The target is a metalloregulator of the ArsR/SmtB family of transcription factors, from Ligilactobacillus.

Target sequence: MTIELLQKDQERAKIFKALSEVKRIEIIRYLYQSKSVHSCGDIETSLNMSKSNRSYHLKILQEVNLINVERQGQFKIISINEQPFHEFLPGFLESL

The binder is a nanobody with this starting sequence: QVQLQESGGGLVQPGGSLRLSCAASGSISSIKAYGWYRQTPGNQRELVATIISRNRTDYADSLKGRFTISRENAENTVYLQMNSLKPEDTAIYYCKYLEIRRYGGNEHYWGQGTQVTVSS

A model of the two together, with the target as the first chain:
Amino acid sequence: MTIELLQKDQERAKIFKALSEVKRIEIIRYLYQSKSVHSCGDIETSLNMSKSNRSYHLKILQEVNLINVERQGQFKIISINEQPFHEFLPGFLESL
Amino acid sequence: QVQLQESGGGLVQPGGSLRLSCAASGSISSIKAYGWYRQTPGNQRELVATIISRNRTDYADSLKGRFTISRENAENTVYLQMNSLKPEDTAIYYCKYLEIRRYGGNEHYWGQGTQVTVSS
């Protein structure tokens, strides 16, 4: 196994683990389908999630670079990062 | 390339008002958020106000009621209305633009700054 192949398979494994939860798939679908800027509060309201549950899932998605989190004042602005999906899971976002 | 140009700064007496503008130039088609920051000598930039695309605003606690951030519906200009100005508001004011990208991560853009001086 080449060093490059091992590194890609390690990244695939991290992404699969992050997506192995229905709630995190719901978050990704919501962000992918939306054209608006979203805060953490939007996710809580739109997906009926508690603050702690939302923070837990967003942290997991952020750690594997599937979302971007930007703080601006009191707002945490959440957006999808499409690059890893197109690189490692072609067609996945379009299937949602 | 997005470039930001602030205007509207200057010298004003205590109790006076100023309106800052920030105009963005370049090709912009992405979802975005705006902010105003200020900086005094020897200190880090501090947030003054922020606005995201759904008319959601936030202000530094000490500035509530005196400053108002707004944006034009046609989107390339953000404003800061500053009322009841005090000498401690003297600073360089910077606008900031956050561009949400579908690929390659989000982009941050800063203006060059405009000086606001509040002095009797």

The site covers target strands bearing N68, E70, Q72, F75, I77 and S79, a loop around V37, and helical residues including D42, E82 and H86. Numbering is sequential along each chain and follows no antibody scheme. All structures and binding effects described here are computed, not measured. Each step is compared with the best design so far, called the reference.

Step 1 combines the binder replacements I52Y, S53H, R54D and R102T. I52 rests on target V37, F75 and I77, R102 forms a salt bridge and a backbone hydrogen bond with target E82, and the other two lack steady contacts. The calculation strongly disfavors the set and yields no reliable pose. Crowding at 52 or lost charge at 102 could be responsible, but neither is isolated.

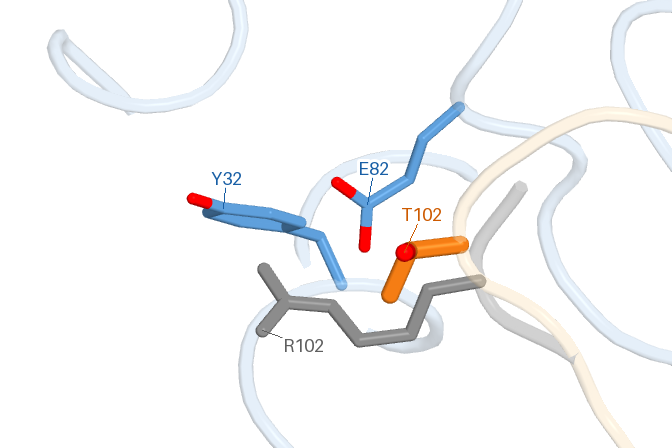
R102T near target Y32 and E82, with the old side chain gray, the new one orange and target residues blue. In every panel, a dashed line is a polar contact in that particular model; the text goes by what most predictions agree on, which may be fewer bonds.

Step 2 makes D58E in CDR2. D58 lies against target Q74 and F75 and hydrogen bonds to the Q74 backbone. The replacement is disfavored, and the binder's placement becomes uncertain. Glutamate keeps the charge, so its extra length may be what suits this close backbone contact poorly.

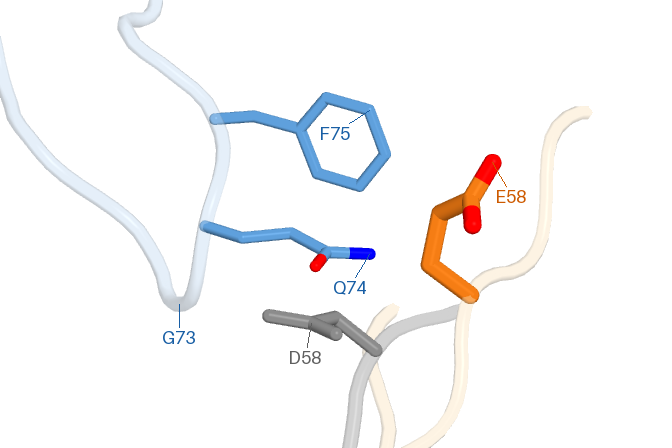
D58E near target G73, Q74 and F75.

Step 3 tries S53A, R54K, T57I and Y103W. The first two positions have no steady partner, T57 grazes target F75, and Y103 packs against target E82 and H86, hydrogen bonding to the latter. The calculation is indifferent, so the reference stays. W103 keeps only the H86 packing, suggesting that the hydrogen bond is dispensable.

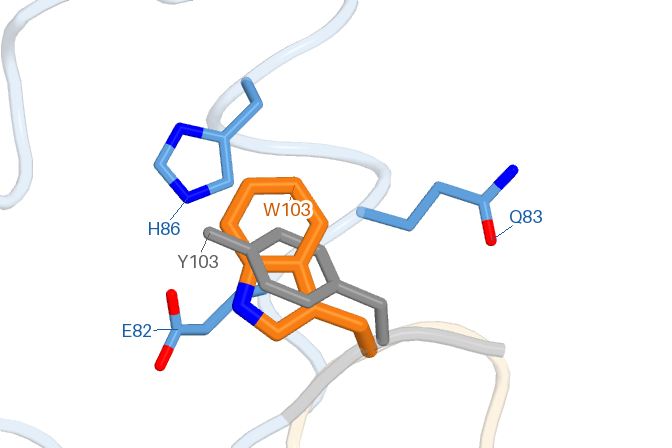
Y103W near target E82, Q83 and H86.

Step 4 makes R102I alone, replacing the CDR3 arginine paired with target E82. The calculation disfavors it and finds no dependable pose. Isoleucine cannot form a salt bridge, so the loss of charge pairing is a likely cause.

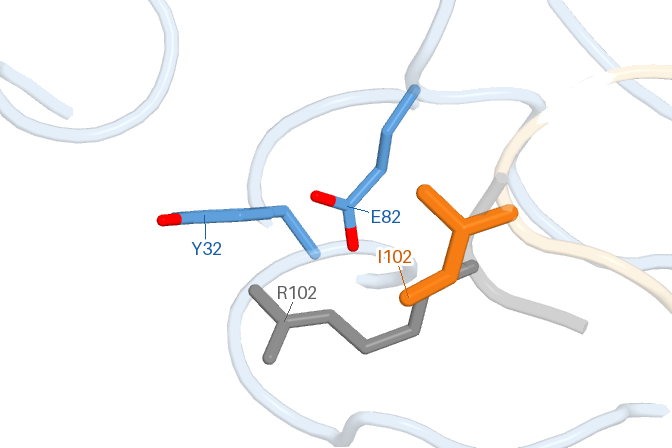
R102I near target Y32 and E82.

Step 5, Y103H, changes the ring that meets target E82 and H86. The computed result is essentially unchanged, and tyrosine is retained. H103 contacts only E82, which again suggests that the bond to H86 contributes little.

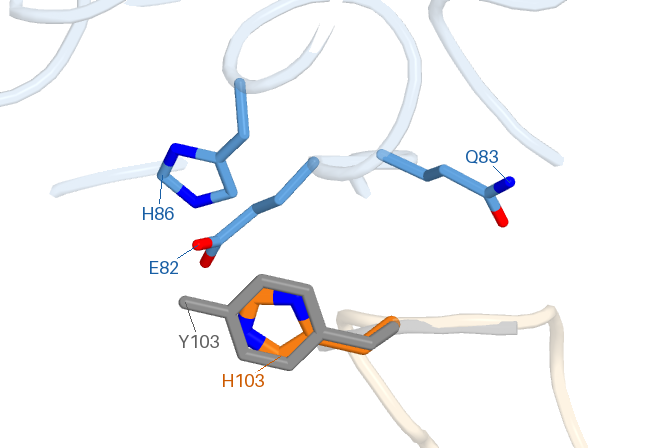
Y103H near target E82, Q83 and H86.

Step 6 is N106L in CDR3, where asparagine touches target N68 and hydrogen bonds to target S79. Leucine is disfavored by the calculation, with its contacts unresolved. It is similar in size but its side chain cannot hydrogen bond, probably a drawback on this polar patch.

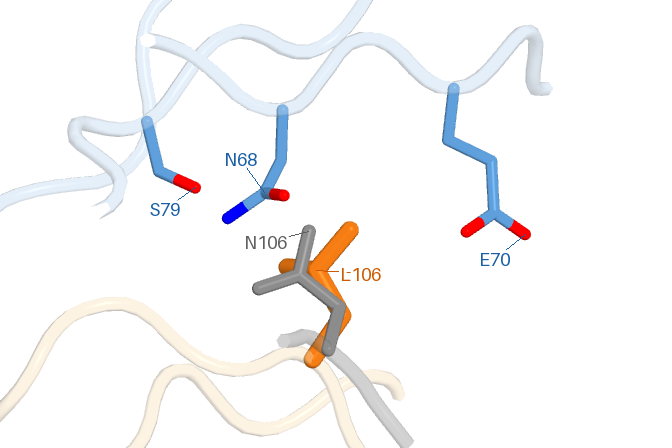
N106L near target N68, E70 and S79.

Step 7 joins S53W, T57G, G105E and N106Y. S53 has no steady partner, T57 and G105 brush target F75 and N68 respectively, and N106 engages target N68 and S79. The combination is strongly disfavored, and no trustworthy pose emerges. Bulk at 106 or a negative charge near target E70 might interfere, though the effects cannot be separated.

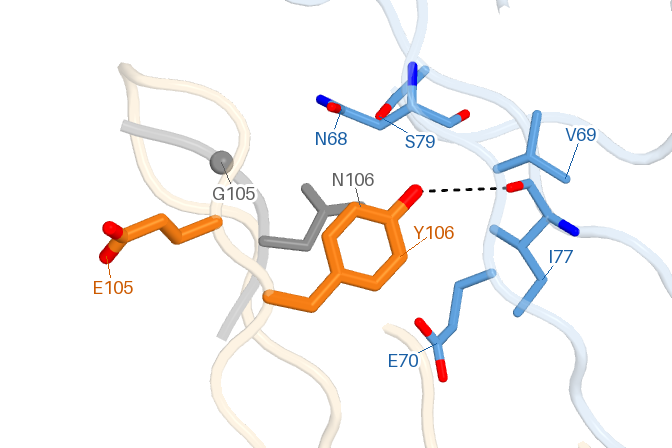
N106Y and G105E near target N68, V69, E70, I77 and S79.

Step 8 makes T50Y. This CDR2 threonine sits against target Q72 and F75 and hydrogen bonds to Q72. The calculation disfavors the replacement and cannot place the binder with confidence. A tyrosine ring probably needs more room than this position offers.

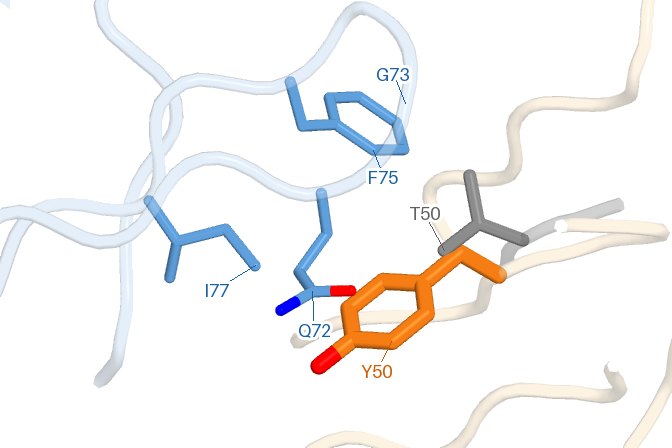
T50Y near target Q72, G73, F75 and I77.

Step 9 is R56S. The arginine reaches across the target to form a salt bridge with D42, hydrogen bond to S39 and lean on F75. Serine is disfavored, leaving the modelled pose in doubt. Short and uncharged, it presumably cannot maintain these interactions.

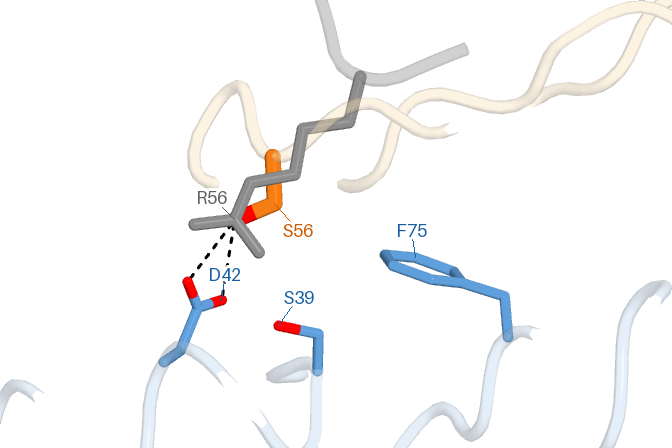
R56S near target S39, D42 and F75.

Step 10 combines I31L, G35P, S53A and I100P. I31 contacts target K35 and V37, G35 grazes target Q72, S53 has no steady partner, and I100 skims target V37, I77 and S79. The calculation disfavors the group, and its contacts are uncertain. Proline restricts the backbone and removes an amide hydrogen, so either new proline might distort the binder, but no single cause is established.

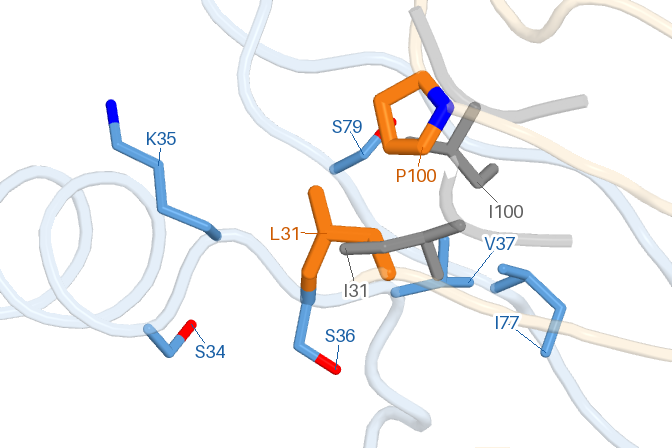
I31L and I100P near target S34, K35, S36, V37, I77 and S79.

Step 11 makes K32H in CDR1, where lysine only brushes target V37. The replacement is favored by the calculation, and this variant becomes the reference. H32 touches V37 just as lightly, so its contacts do not explain the gain.

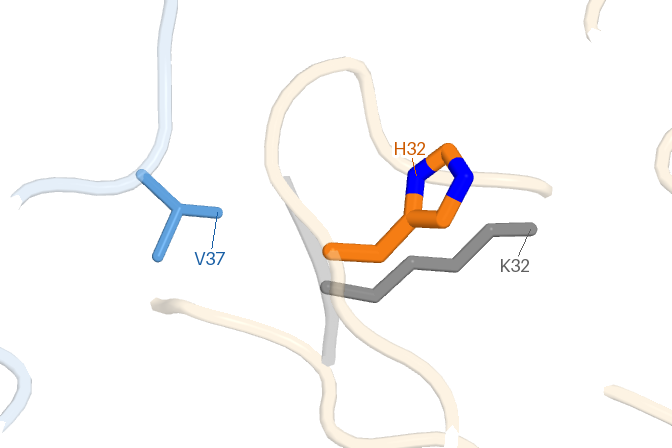
K32H near target V37.

Step 12 tries I31F. In the current reference, I31 lies along target K35, S36 and V37. The calculation shows no preference, and isoleucine stays. F31 covers the same residues, while binder I52 loses its contact with V37. The loop seems to accommodate a ring without rewarding it.

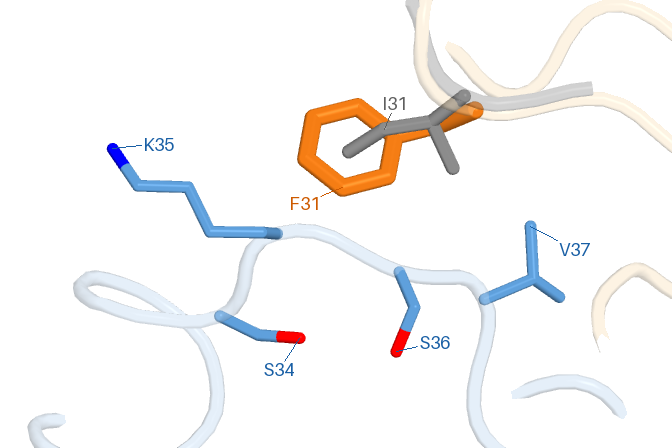
I31F near target S34, K35, S36 and V37.

Step 13, I52F, replaces the isoleucine on the hydrophobic patch of target V37, F75 and I77. It is strongly disfavored by the calculation, with no reliable pose. Phenylalanine is also hydrophobic, so shape is the likely problem, consistent with the tyrosine tried here in step 1.

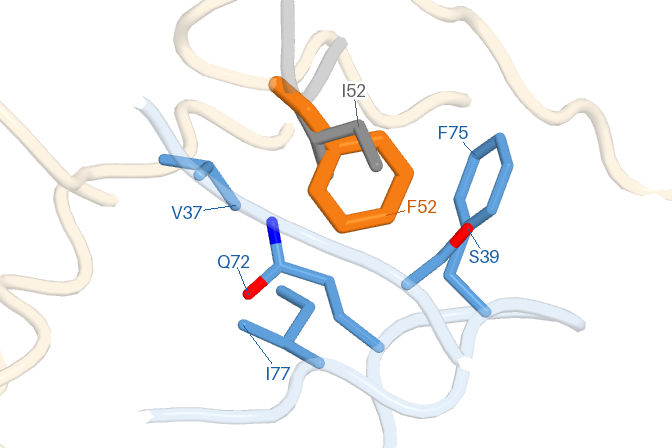
I52F laid onto the earlier design's pose, near target V37, S39, Q72, F75 and I77.

Step 14 brings together I31L, A33V, D58S and Y103W. I31 lies along target K35 to V37, and A33 grazes target Q72. D58 contacts target Q74 and F75, while Y103 meets target E82, Q83 and H86. The calculation favors the set, and all four replacements join H32 in the reference.

L31 now rests on target S36 and V37, and V33 brushes V37. S58 keeps the bond to the Q74 backbone and the F75 contact, so a charge appears unnecessary there. W103 retains the tyrosine's packing without its hydrogen bond. Elsewhere, binder G104 gains a backbone hydrogen bond to target N81, while binder Y34 and T50 lose their hold on target Q72. The gain may reflect a small resettling of the interface, and no one replacement can be credited.

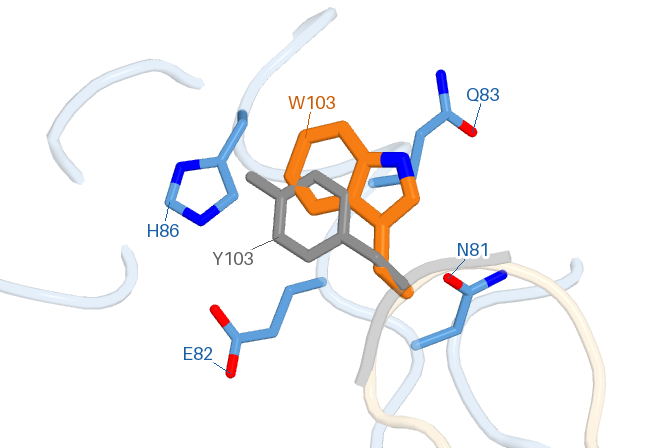
Y103W near target N81, E82, Q83 and H86.

Step 15 makes I100F in CDR3, where isoleucine now packs against target I77. The calculation strongly disfavors it. F100 spreads over target V37, E70, I77 and S79, but binder G104 loses its bond to N81 and binder H108 its packing on E70. The ring may displace the rest of the loop, so touching more of the target need not improve a design.

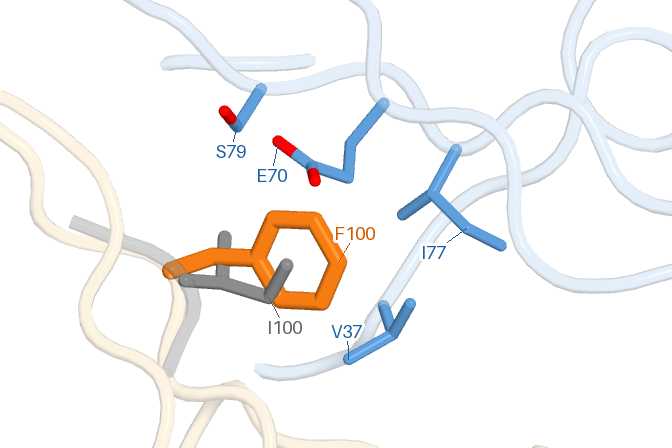
I100F near target V37, E70, I77 and S79.

Step 16 is G105P, at a glycine in slight contact with target N68. Proline is favored by the calculation and enters the reference. Its own contact remains slight, but binder N106 gains packing against target N68 and E70. Binder I100, R102 and H108 lose packing on target I77, E82 and E70, respectively. Proline may help by holding CDR3 in a suitable shape, although the contacts alone do not settle this.

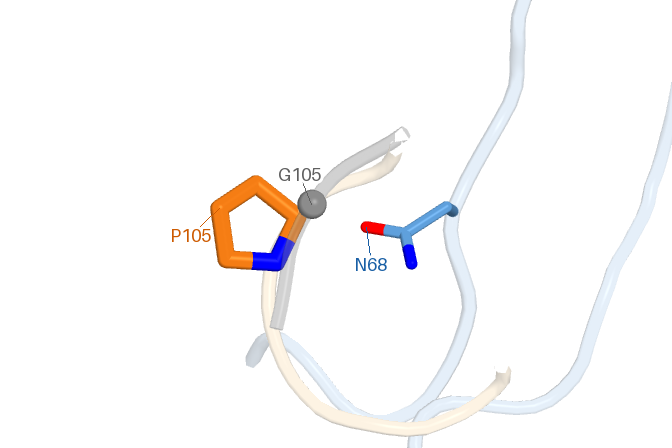
G105P near target N68.

The best design carries I31L, K32H, A33V, D58S, Y103W and G105P. The calculation strongly favors it over the start and predicts its interface with confidence.

Final sequence: QVQLQESGGGLVQPGGSLRLSCAASGSISSLHVYGWYRQTPGNQRELVATIISRNRTSYADSLKGRFTISRENAENTVYLQMNSLKPEDTAIYYCKYLEIRRWGPNEHYWGQGTQVTVSS

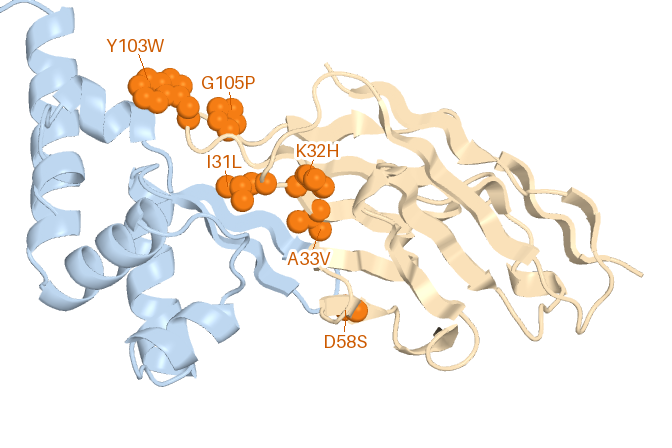
The final complex, with the target pale blue, the binder pale orange and side chains that differ from the start as orange spheres.

The predictions favor a binder that covers this target's hydrophobic patch with compact side chains and meets its acidic residues with arginines. Binder I52 sits on target V37, F75 and I77, with binder T50 alongside on Q72 and F75, while R56 and R102 pair with target D42 and E82. Short polar side chains suit position 58, beside the target Q74 backbone, and position 106, where asparagine ends up hydrogen bonded to target E70.

There is more freedom at binder position 31, which accepts several hydrophobic residues, and at 103, which accepts different aromatic rings. Histidine at 32 and proline at 105 are each favored despite little direct contact. The predictions argue against aromatic bulk at 50, 52 or 100, lengthening 58 to glutamate, a hydrophobic residue at 106, and removing the arginine at 56 or 102.